Sequence variants of a minibinder against a Novosphingobium heme oxygenase

Target, a biliverdin-producing heme oxygenase from Novosphingobium: MGEIRAWLRDSTRDDHARVDDAFASFRLSDRSSYADFLAAHGRALLPLERWIGAGALLPGWRGRSEAVVEDLHALAEPVPAAPALEWPRDEAARLGALYVLEGSRMGAAVLARDVSDDLPNGYLTSRAAPGQWQALLTLLESKGSEGGTPWRQRALEGASRAFALFQAAAQEVQAAYR

Starting minibinder, 75 residues: SVAELIKKVKEKVLGAYDPPEVFILGGGKGKLILKLMKKVNNIPIEDAKFATSDDYTEEELEILETILEFAEEEQ

Structure prediction before any mutation:
């Protein structure tokens, strides 16, 4: 495991746990609860993918924004409105946030098993292009080595903000019907 | 078989793919998956042939099958 990835993993362990806990009450086999889950993910994912602009960072990258929108439409649910992120768009922070998004795909595949067979599951079953995870890790190690500690700290900030965005989105949806 | 599943997970997920730390942005399953992957990682590869269904819950086996499929598609 590369030095930068290991440091990001260790530094965000609590952030990850908080997000997992914030989403623990959703029941993906229940249509209404699943729709709320997708809305919460959409609130964070849509503005985050736009802010990252990962196609410029990682050739061949495929986002999940279209998939979450299509699933919500298939459920006859609105696409969540979320304001554009006003975060600085430096490369390190964008790569740190991208690490969080791409690192979530395996967990999403596991969650997809809980979705009832008659519900749309394009978002949770969405796959990256082959080799994209390894390409991201290689890029992180290269850029982090070149940029040193200041670059790595900005990457951590990007990752932490991405986790916090998902946590807040879950809390807003769970509170939102009043 | 369970022994074949464990051997494949060790070879293709833990050895070849270099999986992410499991980030679950939902569902409350993060601790379960991390514990399961540590359990499988702690089995020496030469001992995978002794794994049986008694060592795992049905949910754990389903998770391992899904993770294996995911890793095979990502390669």

The site is mostly helical. Binder helix 2 and its flanking loops meet target R5, H16, Y99 and a nonpolar patch comprising V19, F163 and F166. Binder helix 5 lies along target M106, A109 and V110, between R113 and R127. All structures, and all judgements of how a swap affects binding, are computed rather than measured. Each design is built on the best so far, the incumbent, and its swaps are retained only if it ranks higher.

If G27→I + I67→F goes ahead, the incumbent is predicted to be the better binder. Binder I27 reaches target L28, F37 and L111, but the glycine's backbone hydrogen bond to target F23 disappears. Binder F67 covers target M106 and V110, as isoleucine did. Added bulk may suit either position poorly.

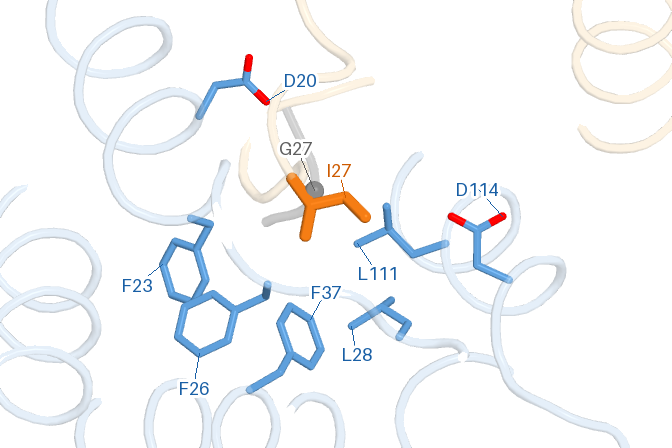
G27→I, with the old residue gray, the new one orange and target residues, including F23, L28, F37 and L111, blue. Here and below, any dashes link polar atoms that lie close in one sampled model; the description keeps to bonds found in a majority of the models.

Once I63→Y + F70→I is in the sequence, predicted affinity is far lower. Binder Y63 still rests on target V110, while I70 keeps target M106, A109 and R127 but loses R105. That loss may matter, as may placing a large, partly polar ring against a small nonpolar side chain.

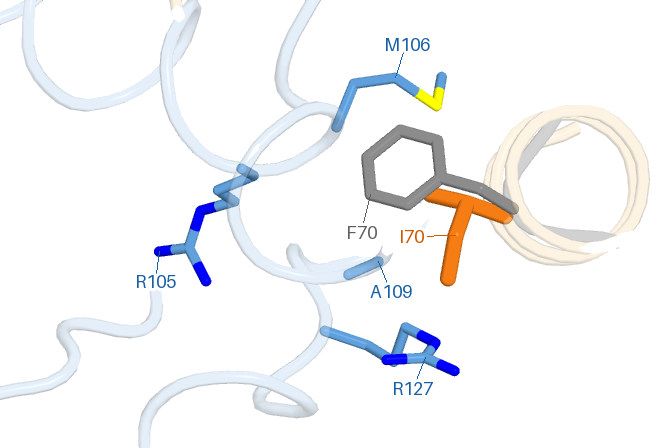
F70→I beside target R105, M106, A109 and R127.

With G27→V + F70→M in place, modelled binding is much weaker than for the incumbent. Binder V27 preserves the backbone bond to target F23 and adds contact with target F26, L28 and L111, whereas binder M70 loses target A109. A branched residue may strain the glycine-rich loop, although its effect cannot be separated from that of the methionine.

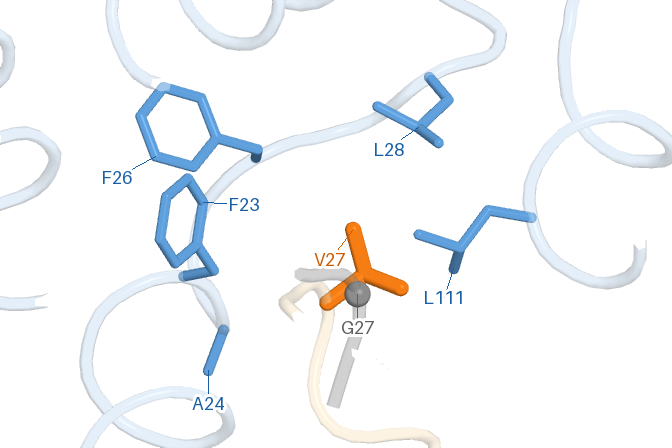
G27→V beside target F23, F26, L28 and L111.

Computed binding after F23→L + E74→S remains comparable, and the incumbent stays. Binder L23 gives up target Y99, G103, S104 and F163 but stays against H16, adding a backbone hydrogen bond to it. Binder S74 keeps the backbone bond to target G131 and loses the bond to A128. A new backbone bond from binder A16 to target W133 may help offset these losses.

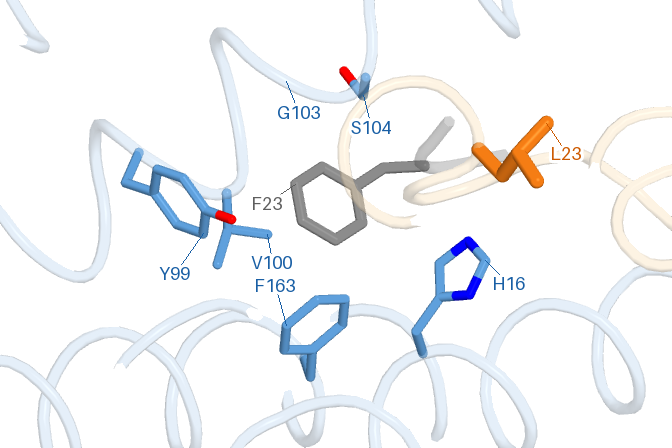
F23→L beside target H16, Y99, G103, S104 and F163.

If D18→L + I33→Y + E74→L is applied, the incumbent is expected to remain the stronger binder. Binder position 18 trades a salt bridge with target R5 for packing against M106 and W133. Binder Y33 leaves target V110 and only grazes M106, while binder L74 loses the hydrogen bonds to target A128 and G131. Binder I67 also parts from target V110, so both polar and nonpolar losses could contribute.

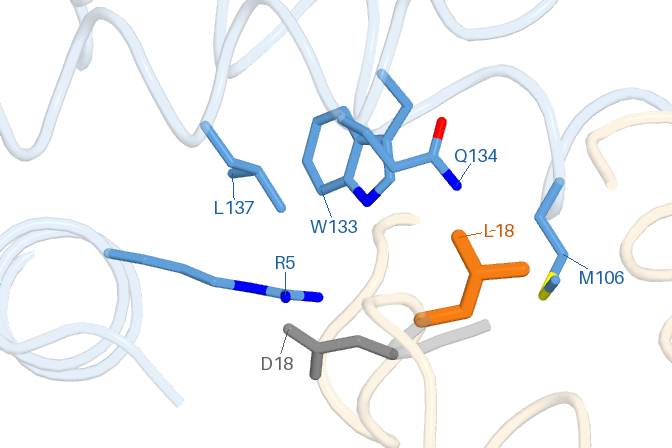
D18→L beside target R5, M106 and W133.

Once I33→V + T66→W + E73→F is introduced, affinity is predicted to fall sharply. The shorter binder V33 scarcely reaches target V110. Binder W66 retains target R113 but not A109 or V110, suggesting that an indole fits poorly where threonine sat. Binder F73 lies against target R127 but cannot form the glutamate's salt bridge.

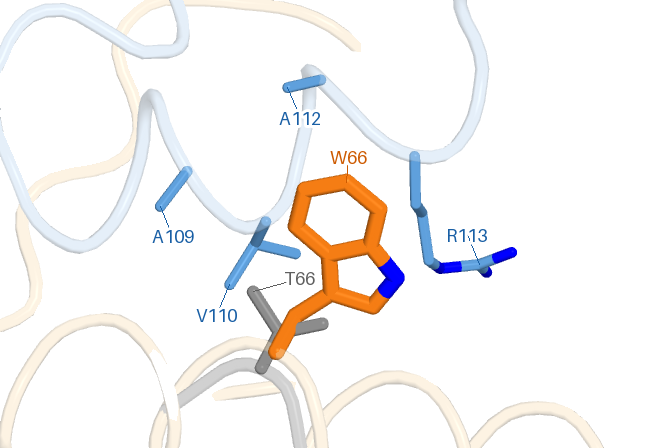
T66→W beside target A109, V110 and R113.

With P20→L + I67→V in place, predicted binding is stronger than for the incumbent. In binder helix 2, L20 rests against target R9, whereas proline touched M106; leucine plausibly suits the aliphatic stem of the arginine. Binder V67 keeps target M106 and releases V110. Binder A16 also gains a backbone bond to target W133, and binder D18 now meets target R9. Neither swap can be credited alone, and both pass into the new incumbent.

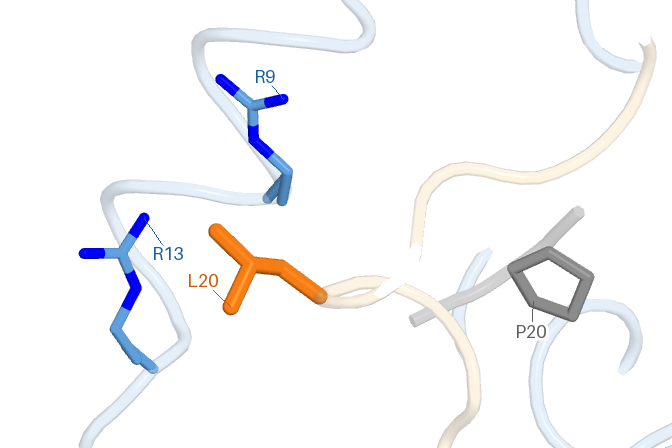
P20→L beside target R9 and R13, with the old binder laid onto the new pose.

Modelled binding after D18→L + E21→D + E74→P deteriorates. Binder L18 forfeits a salt bridge with target R9 and instead makes a backbone bond to R5. Binder D21 retains the glutamate's partners, target R5, R9 and Y99. Binder P74, which has no amide hydrogen, touches target P130 and loses the backbone bond to G131. The backbone bonds of binder A16 also give way to new ones from Y17.

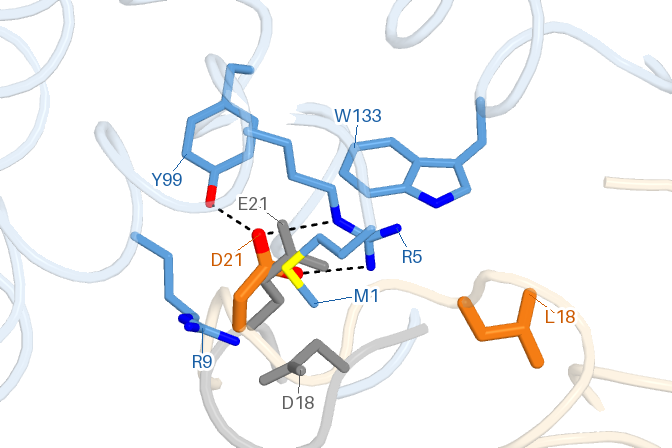
E21→D and D18→L beside target R5, R9, Y99 and W133.

If L25→H + F70→I goes ahead, the incumbent is predicted to be by far the better binder. Binder H25 keeps the backbone bond to target H41 and meets target F23, but no longer packs against H41, S104 or F166. A polar imidazole probably suits this largely nonpolar patch less well than leucine. Binder I70 meanwhile exchanges target R105 for R127 and may share the cost.

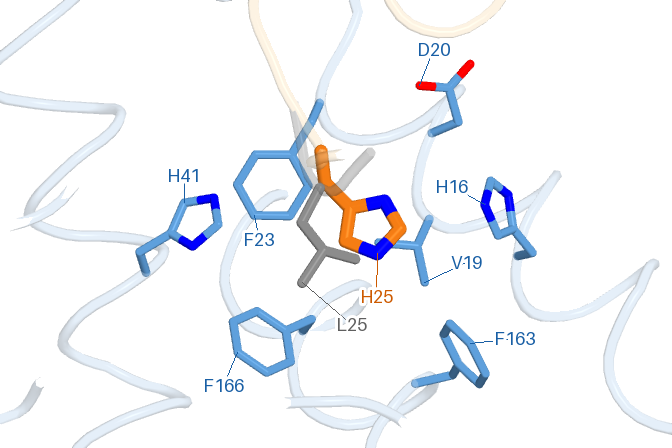
L25→H beside target V19, F23, H41, F163 and F166.

Once E21→I alone is in the sequence, computed affinity is lower. Binder I21 lies against target R5, Y99 and W133, but can form neither the salt bridge to R5 nor the hydrogen bond to Y99. The backbone bond between binder F23 and target G103 also goes. Nonpolar contact appears to be a poor substitute for the carboxylate.

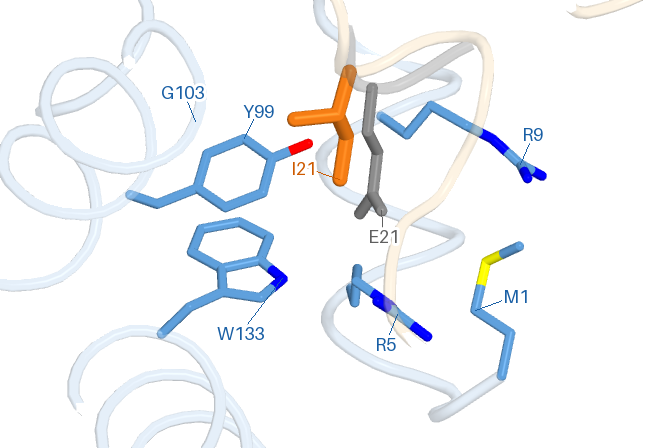
E21→I beside target R5, R9, Y99 and W133.

With E21→D in place, binding is expected to be weaker than for the incumbent. Binder D21 keeps the salt bridge to target R5 and the hydrogen bond to Y99, and touches W133, yet loses packing against R5, R9 and Y99. Together with the isoleucine result, this suggests that the position needs the length of glutamate as well as its charge.

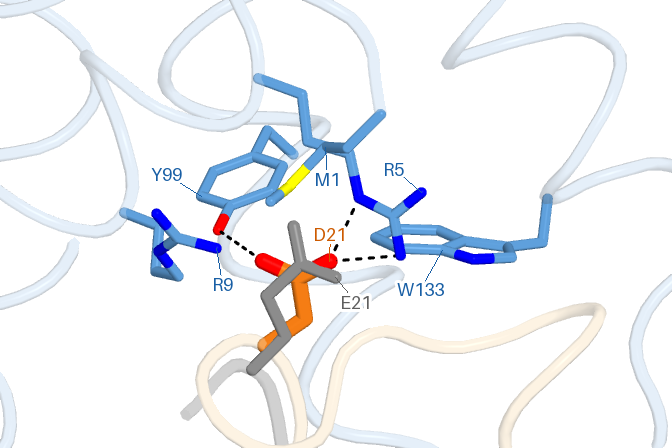
E21→D beside target R5, R9, Y99 and W133.

Predicted binding after A16→M + Y17→W is about the same, so neither swap is kept. Binder M16 preserves the backbone bonds to target R5 and W133 and adds packing against W133 and Q134. Binder W17 covers target M106 and W133, as tyrosine did. Larger side chains seem tolerated here without net benefit.

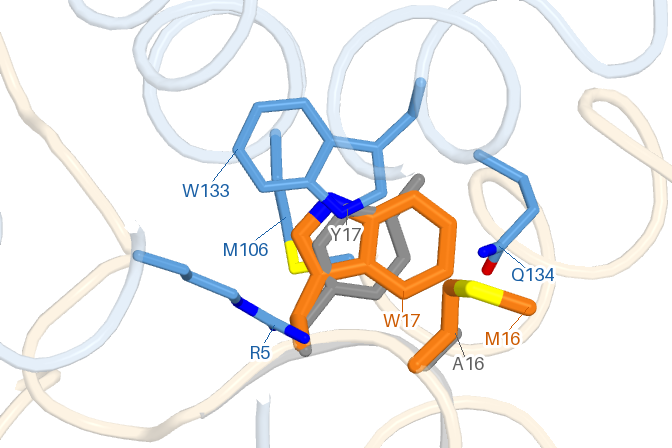
A16→M and Y17→W beside target R5, M106, W133 and Q134.

If L25→F + F70→A + E74→R is applied, the incumbent is computed to bind far better than the resulting design. Binder F25 remains in the nonpolar patch, gaining target F23 and losing S104. Binder A70 only brushes target M106 and A109, and binder R74 brings a positive charge close to target R105. Thinner packing and charge repulsion are both plausible causes.

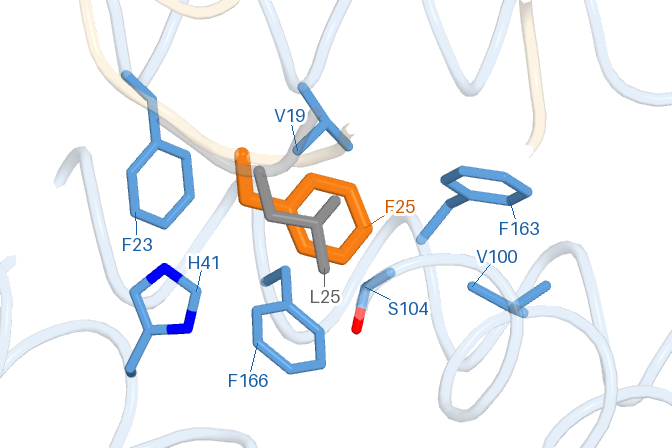
L25→F beside target V19, F23, H41, F163 and F166.

Once F70→V + E73→I + E74→M is in the sequence, predicted affinity is higher, and this design becomes the incumbent. Binder V70 holds target M106 and A109 and trades R105 for R127. Binder I73 settles against target R127, which glutamate hardly reached. Binder M74 spans target R105, R127 and A128 while keeping its backbone bond to G131, to which binder Q75 now also bonds. The swaps may cooperate, with methionine covering the arginine that the phenylalanine vacates.

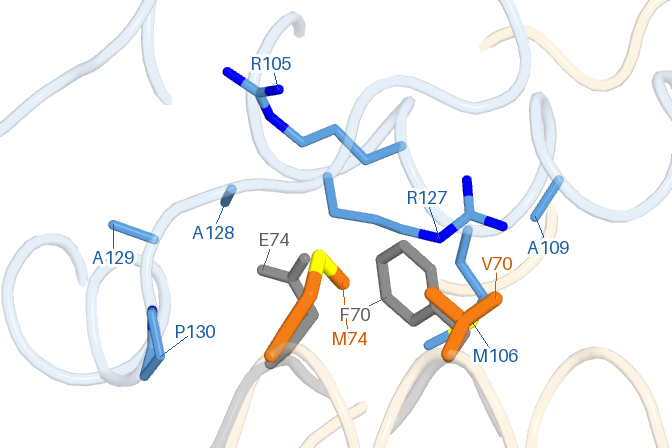
E74→M and F70→V beside target R105, M106, A109, R127 and A128.

With G27→I + V70→K in place, modelled binding is far weaker than for the incumbent. Binder I27 exchanges a backbone bond to target D20 for contact with target F23, L28, F37 and L111. Binder K70 bonds to the backbone of target S126 but leaves R127, possibly because both are positively charged. Nearby, binder M74 loses target R127 and A128, and binder Q75 its bond to target G131.

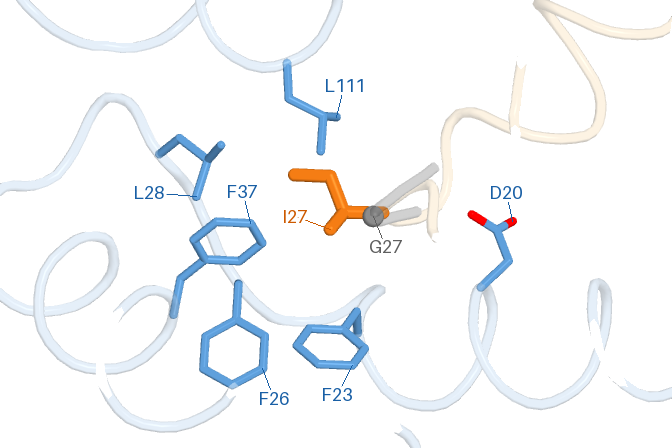
G27→I beside target D20, F23, L28, F37 and L111.

Computed binding after G28→R + I63→W + A71→F deteriorates greatly. Binder R28 touches target A24, but the backbone bonds from binder positions 28, 29 and 30 to target D20 vanish, although binder G26 gains one. Binder W63 finds no stable partner, and both it and I33 lose target V110. These disruptions seem to outweigh the closer contact of binder F71 with target M106.

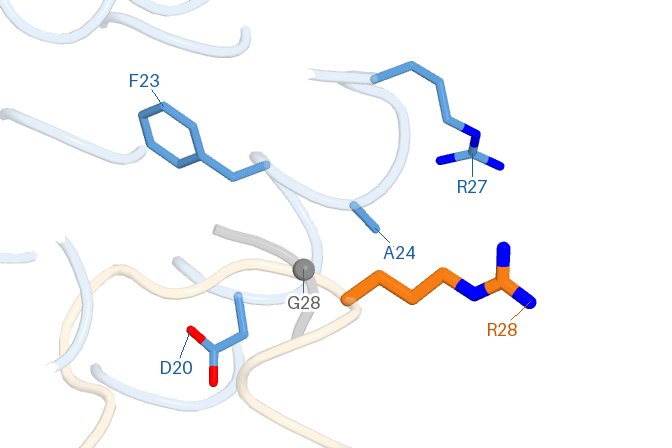
G28→R beside target D20, F23, A24 and R27.

If F23→S goes ahead, the incumbent is predicted to be outperformed, so the swap is carried forward. In the outgoing incumbent, binder F23 packs only against target H16. Serine instead hydrogen-bonds to that histidine through both side chain and backbone, which probably suits the polar imidazole better. Binder K31 also gains a salt bridge with target D21, although binder L25 loses target F163, and binder G28 and K29 lose backbone bonds to target D20.

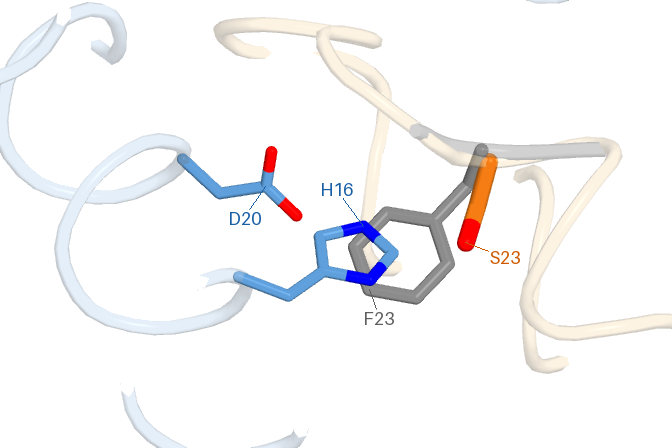
F23→S beside target H16 and D20.

Once I24→Q + I63→F + T66→I is introduced, expected affinity is lower. Binder Q24 stays against target G103, S104 and F163 and adds hydrogen bonds to H16 and the V100 backbone. Binder F63 adds target R113, while binder I66 gains target V110 but loses the threonine's hydrogen bond to R113. The contacts, mostly gains, do not readily explain the result. Burial of an amide, or the new proximity of binder K29 to the like-charged target R113, may contribute.

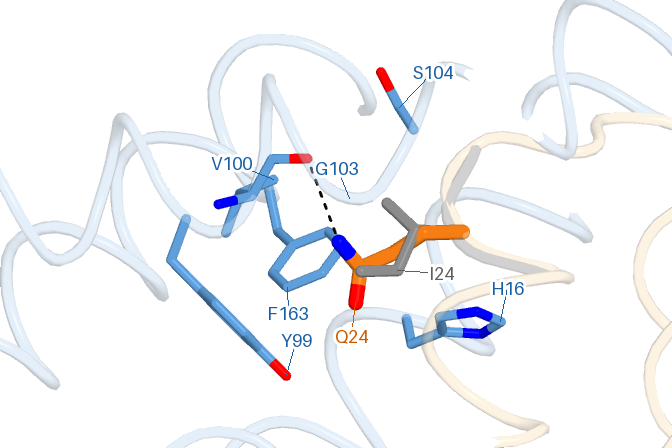
I24→Q beside target H16, V100, G103, S104 and F163.

The best design overall carries P20→L + F23→S + I67→V + F70→V + E73→I + E74→M. It is predicted to bind far better than the start, and its interface is modelled with confidence.

Final sequence: SVAELIKKVKEKVLGAYDPLEVSILGGGKGKLILKLMKKVNNIPIEDAKFATSDDYTEEELEILETVLEVAEIMQ

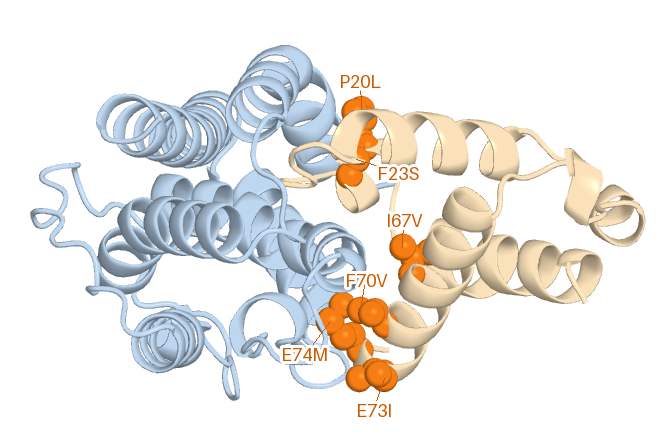
The final complex, with the target pale blue, the binder pale orange and side chains that differ from the start as orange spheres.

Around binder helix 2, the predictions favor acidic residues facing the target's arginines: D18 at target R9, and E21 at target R5 and Y99. Single swaps give the firmest evidence, supporting glutamate over aspartate or isoleucine at binder position 21, and serine over phenylalanine at position 23, opposite target H16. Aliphatic side chains complete this region, with binder L20 along target R9 and R13, and binder I24 and L25 against the patch formed by target V19, V100, F163 and F166.

Along binder helix 5, where the evidence comes from combined swaps, the predictions favor compact I63, T66, V67 and V70 over target M106, A109 and V110, followed by nonpolar binder I73 and M74 against the region of target R105 and R127. Binder position 70 needs no aromatic ring in that company, although designs with isoleucine, methionine, alanine or lysine there all rank far lower. The predictions disfavor designs that replace binder G27 or G28, put aromatic bulk at binder positions 33, 63 or 66, give binder positions 24 or 25 a polar side chain, or bring positive charge near target R105 and R127.